Changing a nanobody one step at a time against a DUF1266 domain-containing protein

The target is a DUF1266 domain-containing protein from Enterococcaceae, and the binder is a nanobody.

Target sequence: MIEEILSFALLAELELLTKSTYLEKLDSYFITNSNNDLLLELEFMYENTNDAINKIFNSYFDNLDLQLFGKLLFQNIESIYLSNEFTINEFAQKMYLLWNLYIPYPINEKEPFWTLSYADDCLSYGDEKQTRFLYEKTFNYYH

Starting nanobody, with residues numbered sequentially along the chain: DVQLQASGGGSVQAGGSLRLSCVASQNIDTFKLMGWYRQVPGSQRERVALIAGDRTRVAGSVEGRFTISRDNAKNSIYLQMNNLKPEDSAVYYCRAIGSAVYWGQGTQVTVSS

Here is the predicted structure of the unmutated complex.
């Protein structure tokens, strides 16, 4: 539940999917879990996905299933990567923000999250081939 | 079958006040969350104010100016809008979450300079 909501909030904040998609997911969980105080707080935040991300990490930092979270997050990111909707530079900017800004220390230093930073470094050298290899390695981690 | 009827919109000059009403077809105690949202054409619908039981929250942009309240006897929630600004001009919608998500039809608020 929380891992999926967090994944959708991150994807919406990065503009990889719409905030409407995140809100539909949140509402679907709230309908069946209306006594959950965290879900109520997220409903009060509504479209403010940055606040939602911070609230979830602050409330669930030690209880988050990182394997499930990473799997849900990167399954969606892989689908978007394969669609070629974004240039490699646009995609890399979003992956860098994910690693640097939205996933807190020390989670962002764990495998495979840290690989997003290395992929961005490779692109800054002009090595797009290595950057794409590192993203695909990240996606395969959860296969 | 849940129906939400929003009313109280209209035209007002900047600095004025309006009170929006949303009447539900059932006892509002059965809803877990109710609120007011607004939309300007071409933009996403944004949250204005929410109420759950005795707990309320308003958007930062309207804090100190807008107040949400409820009257269970009338199956209604209200949005009191004070010190209105041109940027408050929008279609206002009420929403309830119970066994599903329910939306009312919009009511237009127009604030002129």
């Amino acid at each position: 539940m929380i891992e999926e909501i967090l994944s959708f909030a991150l994807l919406a904040e990065l503009e990889l999917l719409t905030k409407s998609t995140y809100l539909e997911k949140l509402d679907s969980y709230f309908i069946t879990n209306s006594n959950n105080d965290l879900l109520l707080e997220l409903e009060f935040m509504y479209e403010n996905t940055n606040d939602a991300i911070n609230k979830i990490f602050n409330s669930y930092f030690d209880n988050l299933d990182l394997q499930l979270f990473g799997k849900l997050l990167f399954q969606n990111i892989e689908s978007i990567y394969l669609s070629n909707e974004f240039t490699i530079n646009e995609f890399a900017q979003k992956m860098y923000l994910l690693w640097n800004l939205y996933i807190p220390y020390p989670i962002n230093e764990k495998e495979p999250f840290w690989t997003l930073s290395y992929a961005d470094d490779c692109l800054s050298y002009g090595d797009e081939k290595q950057t794409r290899f590192l993203y695909e390695k990240t996606f395969n981690y959860y296969h | 079958d849940v129906q939400l009827q929003a009313s109280g919109g209209g035209s007002v000059q900047a600095g004025g006040s309006l009170r929006l009403s949303c009447v539900a077809s059932q006892n509002i105690d059965t809803f877990k969350l109710m609120g007011w949202y607004r939309q300007v054409p071409g933009s996403q619908r944004e949250r204005v104010a929410l109420i759950a039981g005795d707990r309320t929250r308003v958007a930062g942009s309207v804090e100190g100016r807008f107040t949400i309240s409820r009257d269970n006897a009338k199956n209604s929630i209200y949005l009191q809008m004070n010190n209105l600004k041109p940027e408050d001009s929008a279609v206002y919608y009420c929403r309830a979450i119970g066994s599903a998500v329910y939306w009312g039809q919009g009511t237009q608020v127009t604030v002129s300079s």

Every call on binding below comes from a computed estimate of the interface, and the structures are modelled too; none of it was measured in a lab.

The first step paired two mutations in CDR3, S99K and V101I. In the starting design, the binder's S99 only grazed the target's I31, while V101 sat against the target's D27. Summary for S99K plus V101I: a predicted improvement, so both were carried forward as the new baseline. I101 kept D27 and added I31, while K99 still made only slight contact. The binder's R47 also gained salt bridges with the target's D27 and E43, though it lost a hydrogen bond to the backbone of F44. The larger apolar side chain at 101 probably suits I31, but the two mutations weren't separated.

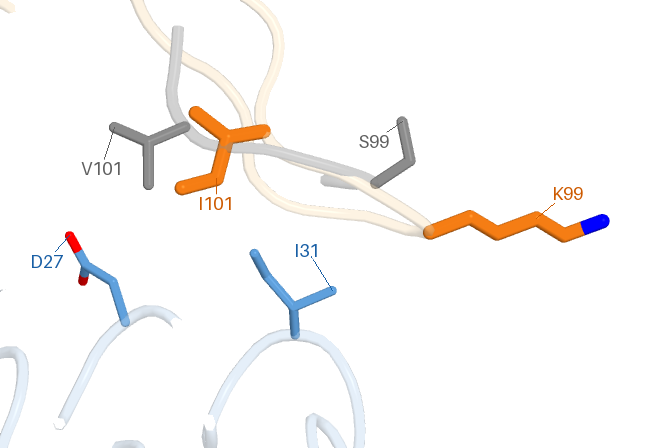
Close-up of S99K and V101I, with the old side chains in gray, the new ones in orange and the target's D27 and I31 in blue. These views use one predicted model apiece and draw its polar contacts as dashes; the text follows the consensus of the predictions, so the two can differ.

The second step changed four binder residues: L33I in CDR1, L50M and R55F in CDR2, and G98D in CDR3. L33 touched the target's F30, E43 and F44; L50 rested on F44; R55 paired with E41 and also covered F44; G98 lightly met I31. The four-way variant behaved as a badly compromised binder in the prediction, and the baseline stayed put. The model gave no dependable arrangement, so the new contacts can't be read. Losing R55's positive charge opposite E41 is one plausible cost among several.

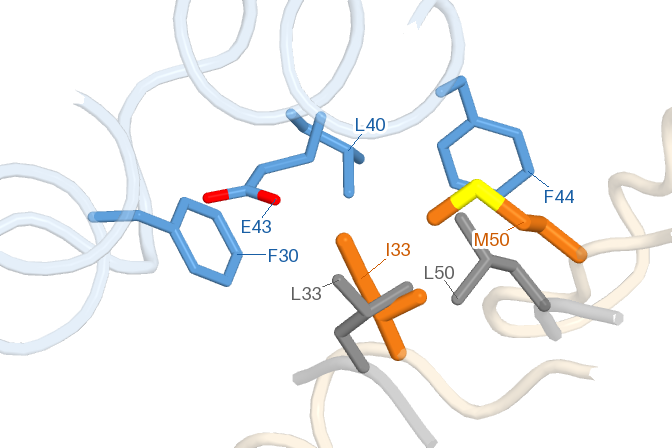
Close-up of L33I and L50M beside the target's F30, L40, E43 and F44.

Next came a single mutation in CDR3, I97V. The binder's I97 touched the target's F30 and I31. I97V is worth a look, because it is predicted to impair binding to the target, by a clear but not drastic margin. The baseline was kept. V97 still met I31 but lost F30, and the binder's A52 lost its contact with L40. Valine is one carbon shorter than isoleucine, which probably explains the missing reach to F30.

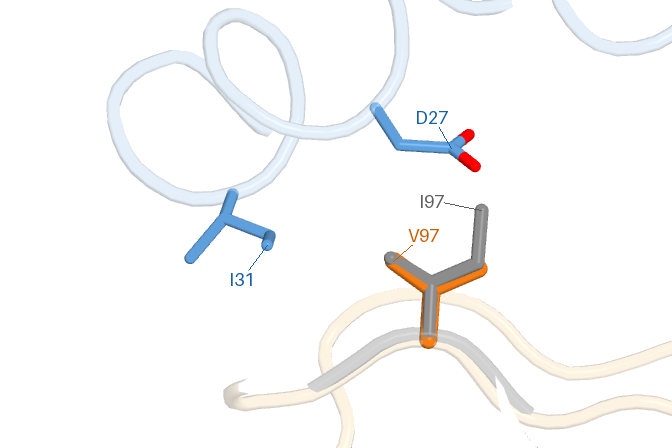
Close-up of I97V near the target's D27 and I31, with the old binder laid onto the new pose.

The following step joined L33V in CDR1 with A52W in CDR2. L33 lay against the target's F30, E43 and F44, and the small A52 touched L40 and F44. With both mutations, the binder was predicted to hold the target much less firmly, so neither was kept. No trustworthy pose came out. Tryptophan is far bulkier than alanine and may simply not fit at 52, though the smaller V33 could share the blame.

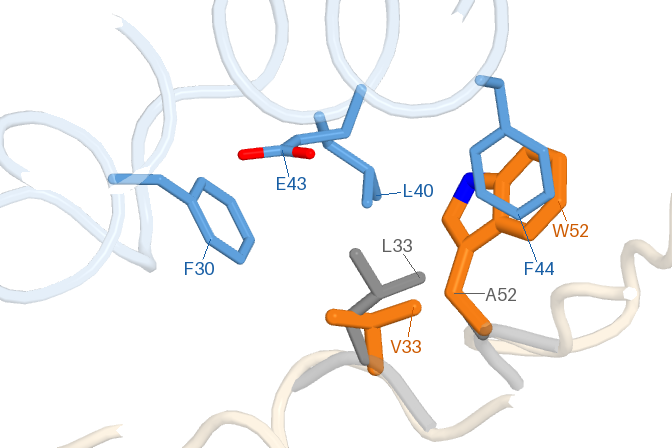
Close-up of L33V and A52W with the target's F30, L40, E43 and F44, the variant laid onto the earlier design's pose.

K32N in CDR1 and G98V in CDR3 were then tried together. The binder's K32 lay along the target's F30 and S34, while G98 made only slight contact with I31. When you put this pair into the binder, predicted affinity for the target falls sharply; the baseline didn't change. The modelled interface was too uncertain to show what replaced the old contacts. Asparagine is shorter than lysine and may cover F30 less well, but valine's added bulk at 98 is an equally open suspect.

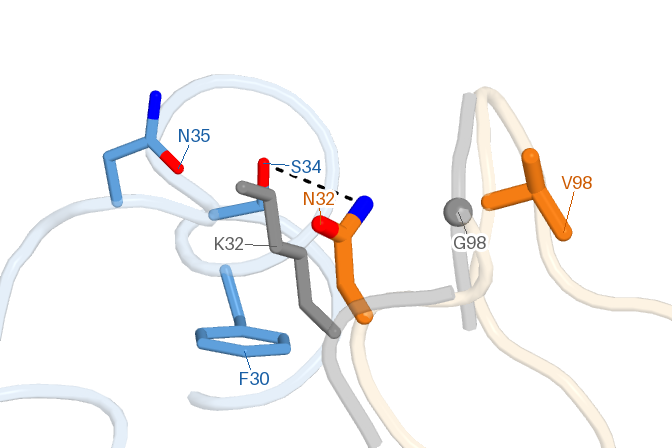
Close-up of K32N and G98V near the target's F30, S34 and N35.

Another four-part step brought L50F and R55K in CDR2 with I97T and I101R in CDR3. L50 touched the target's F44, R55 paired with E41 and covered F44, I97 met F30 and I31, and I101 met D27 and I31. For the binder in complex with the target, this combination is predicted to be a strongly affinity-reducing change, and it was dropped. The prediction offered no reliable contacts. Two apolar residues beside I31 had become polar or charged, a likely source of trouble, but the four effects can't be divided.

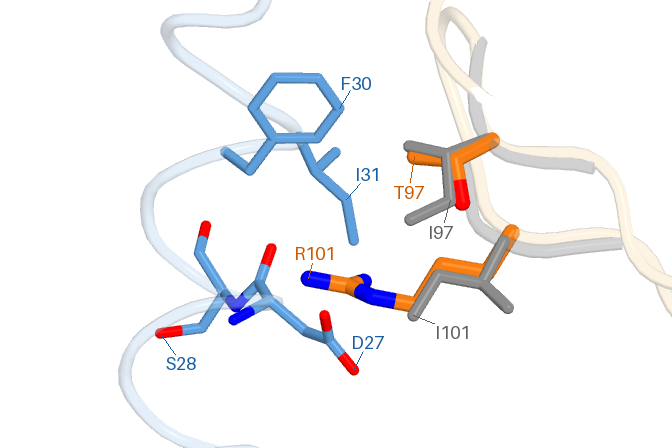
Close-up of I97T and I101R with the target's D27, S28, F30 and I31, the variant laid onto the earlier design's pose.

L33Y in CDR1 came with K99S in CDR3, which restored the starting residue at 99. L33 touched the target's F30, E43 and F44; K99 merely brushed I31. Summary for L33Y plus K99S: a large predicted setback, with the baseline retained. Again the pose was too unsure to interpret. Since K99 did so little, the bulkier, partly polar tyrosine is the likelier culprit, though the pair was never split.

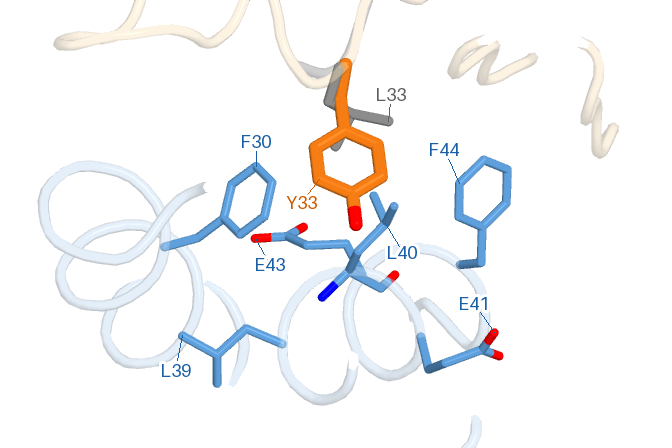
Close-up of L33Y with the target's F30, L39, L40, E41, E43 and F44, the variant laid onto the earlier design's pose.

The next pair was A52L in CDR2 and R95K in CDR3. A52 touched the target's L40 and F44, and R95 formed a salt bridge with D27. The double variant behaved as a much weaker binder in the prediction, so the baseline stood. Its contacts couldn't be resolved with any confidence. Lysine keeps the positive charge at 95, so the extra bulk at 52 may matter more, but that is only a guess.

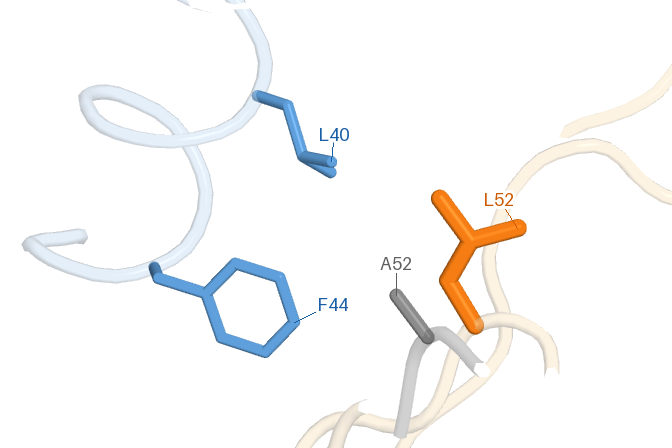
Close-up of A52L near the target's L40 and F44.

L50I in CDR2 was tested alone. The binder's L50 rested on the target's F44. L50I is worth a look, because it is predicted to impair binding to the target, plainly though not severely, and L50 remained. I50 kept F44 and picked up L40, while A52 lost its own contact with L40. That near-even trade doesn't explain the drop; the different shape of isoleucine may be responsible.

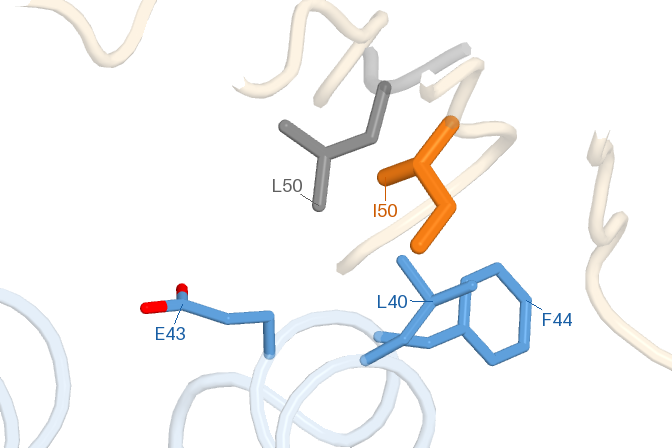
Close-up of L50I beside the target's L40, E43 and F44.

The same position then received L50R, again alone, in place of the leucine touching F44. With L50R, the binder was predicted to hold the target far less firmly, and the mutation was discarded. No settled pose emerged. Here the cause must lie at 50 itself: a long, charged side chain is probably a poor replacement for a compact apolar one against the aromatic F44.

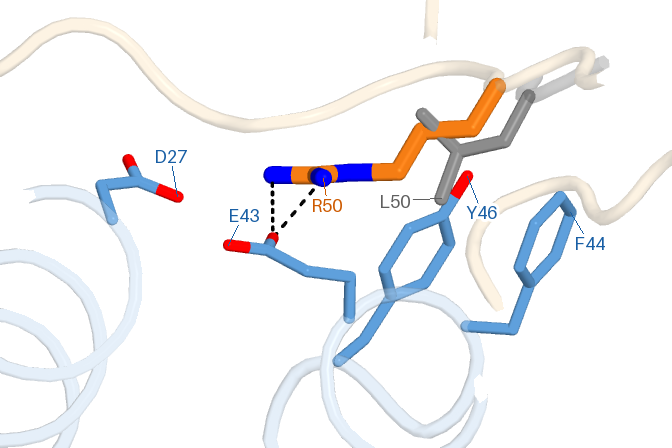
Close-up of L50R with the target's D27, E43, F44 and Y46.

L33H in CDR1 was combined with I51M in CDR2. L33 met the target's F30, E43 and F44, while I51 made slight contact with F44. When you put both into the binder, predicted affinity for the target falls steeply, so the baseline held its place. H33 kept F30 and hydrogen-bonded to E43, but lost F44, and M51 had no lasting contact. The new hydrogen bond apparently didn't make up for the lost apolar contact.

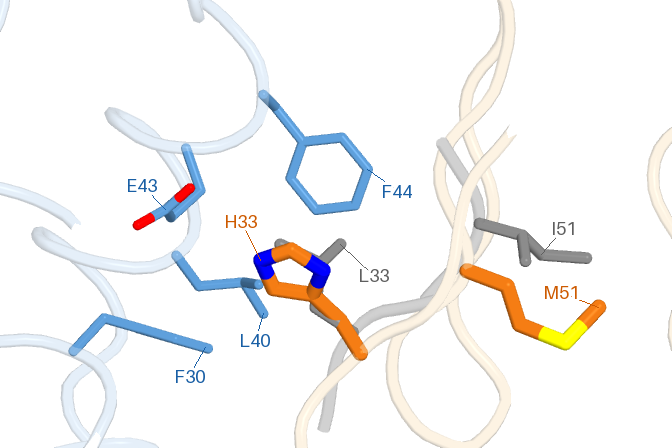
Close-up of L33H and I51M with the target's F30, L40, E43 and F44.

I97V returned, this time with K99L, also in CDR3. I97 touched the target's F30 and I31, and K99 only skimmed I31. For the binder in complex with the target, the pair is predicted to be an affinity-reducing change of moderate size, and neither mutation was kept. V97 held I31 but not F30, as it had alone, and L99 found no steady partner. The shorter valine again looks like the likely cost, with no sign that L99 offset it.

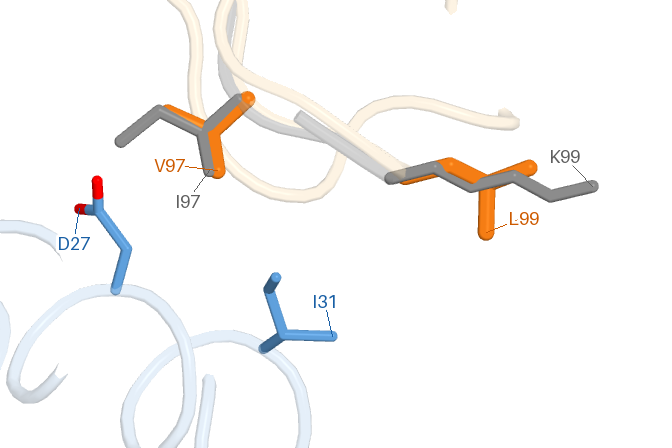
Close-up of I97V and K99L near the target's D27 and I31, with the old binder laid onto the new pose.

L33E in CDR1 then joined I101V in CDR3, which restored the starting residue at 101. L33 touched the target's F30, E43 and F44, and I101 touched D27 and I31. Summary for L33E plus I101V: a large predicted setback, leaving the baseline as it was. The model didn't commit to a pose. A negative charge at 33 would probably be unwelcome near the target's own E43, though I101V may have contributed.

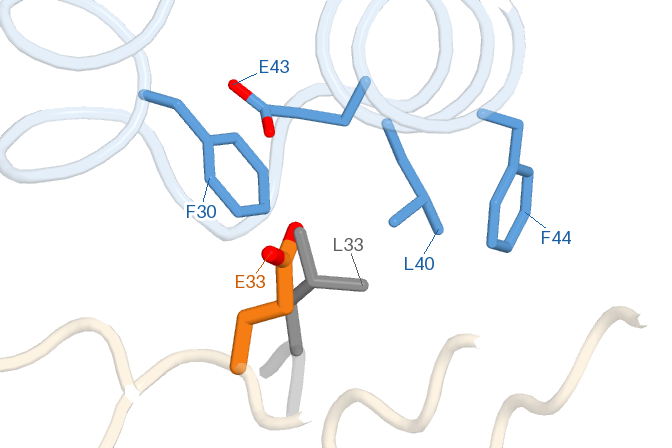
Close-up of L33E beside the target's F30, L40, E43 and F44.

A lone mutation followed in CDR2, R57S. The binder's R57 lay on the target's F44 and hydrogen-bonded to that residue's backbone. Variant R57S behaved as a much improved binder in the prediction, and S57 entered the baseline. S57 touched F44 and Y46 and hydrogen-bonded to Y46, including through its own backbone. Nearby, V58 gained a backbone hydrogen bond to Y46, and Q44 one to the target's S20. A small residue probably lets this stretch of the binder sit closer to Y46.

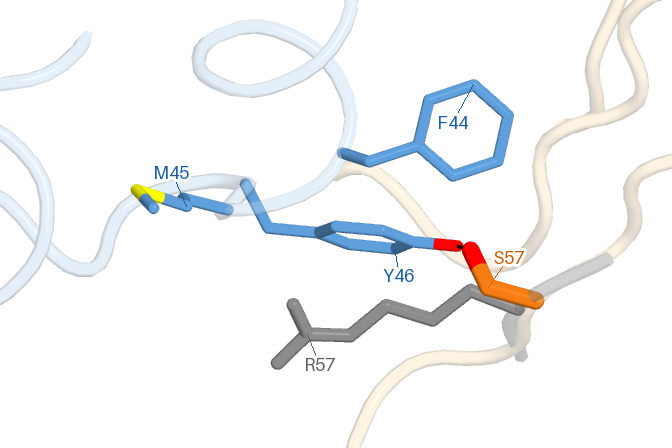
Close-up of R57S with the target's F44, M45 and Y46.

Two CDR2 residues changed next, L50W and S57I. In the new baseline, L50 touched the target's F44 and Y46 and made a backbone hydrogen bond to Y46; S57 had the contacts just described. The pair is worth a look, because it is predicted to impair binding to the target severely, and it went no further. W50 kept its contact with F44 and Y46 and hydrogen-bonded to the backbone of E43, but I57 touched only F44. The backbone hydrogen bonds to Y46 from both positions were gone, perhaps because the larger side chains disturbed the fit.

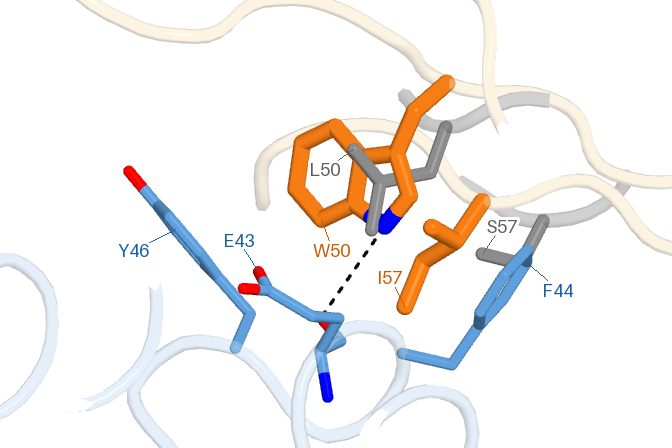
Close-up of L50W and S57I beside the target's E43, F44 and Y46.

The next step held four mutations: D29S and T30S in CDR1, S57G in CDR2 and R95Y in CDR3. D29 and T30 had no steady contact with the target, S57 held F44 and Y46, and R95 paired with D27. With all four, the binder was predicted to hold the target more firmly, and they became part of the baseline. G57 kept its backbone hydrogen bond to Y46 but lost the rest, and Y95 only grazed D27. L50 gained E43, while K32 lost F30 and L33 lost F44. These contacts don't explain the gain, and no single mutation can claim it.

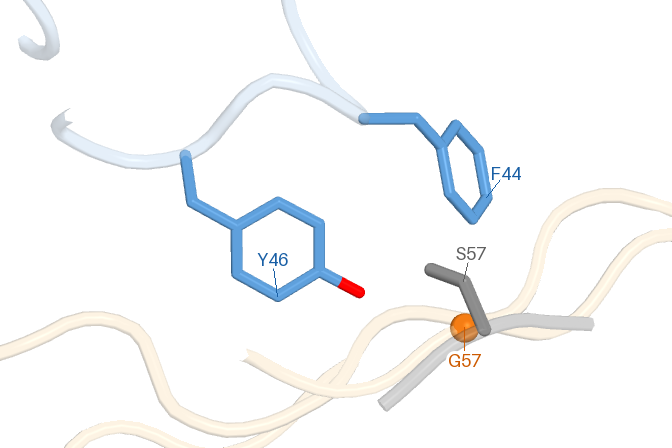
Close-up of S57G near the target's F44 and Y46.

Four CDR2 mutations then arrived together: I51L, G57L, V58S and A59P. I51 lightly met the target's F44, G57 and V58 each made a backbone hydrogen bond to Y46, and A59 was just within reach of Y46. When you put all four into the binder, predicted affinity for the target drops heavily, and the baseline was left alone. L57 covered F44 and P59 met Y46 more fully, but S58 had no steady contact and both backbone hydrogen bonds disappeared. Their loss is the likeliest cost, whichever mutation caused it.

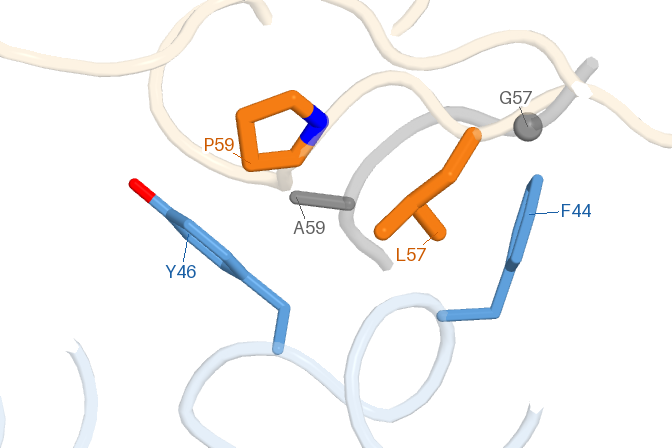
Close-up of G57L and A59P with the target's F44 and Y46.

L50K came next, on its own. The binder's L50 touched the target's E43, F44 and Y46, with a backbone hydrogen bond to Y46. For the binder in complex with the target, L50K is predicted to be a strongly affinity-reducing change, so L50 stayed. K50 kept all those contacts and added a salt bridge with E43 and a hydrogen bond to its backbone. However, R47 lost the same two links to E43, so the lysine probably competed for a partner already in use.

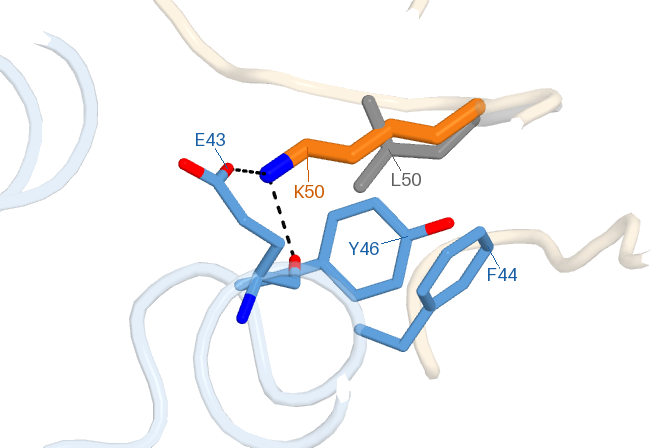
Close-up of L50K beside the target's E43, F44 and Y46.

That leaves the baseline with D29S, T30S, R57G, R95Y, S99K and V101I relative to the start as the overall best, with a predicted interface far stronger than the original.

Final nanobody: DVQLQASGGGSVQAGGSLRLSCVASQNISSFKLMGWYRQVPGSQRERVALIAGDRTGVAGSVEGRFTISRDNAKNSIYLQMNNLKPEDSAVYYCYAIGKAIYWGQGTQVTVSS

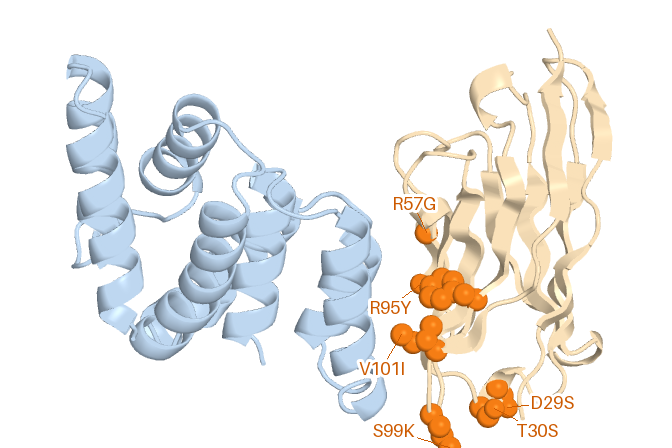
The whole final complex, with the target in pale blue, the binder in pale orange and the side chains that differ from the start as orange spheres.

What does this target want from a binder? The predictions favor a compact apolar center. Leucine at 50, against the target's E43, F44 and Y46, has the clearest support: isoleucine, arginine and lysine each did worse there alone. Leucine at 33, near F30 and E43, also outlasted every substitute, though each was tested with other mutations. At 97, isoleucine is favored over the shorter valine. Isoleucine at 101 suits D27 and I31, with less certainty because its changes always had company.

Around that center, the predictions favor positive charge where the target is acidic: R47 facing D27 and E43, and R55 facing E41. R47 was never varied, and R55 only in groups. The salt bridge from R95 to D27 proved expendable, at least alongside the other changes in that step.

At 57, the predictions favor something small. Serine clearly beat arginine, and glycine was accepted in a winning group, while isoleucine and leucine appeared only in losing ones. Backbone hydrogen bonds from 50, 57 and 58 to Y46 look worth protecting. The main things to avoid are charge at 50 and, more tentatively, bulk at 52 or 57.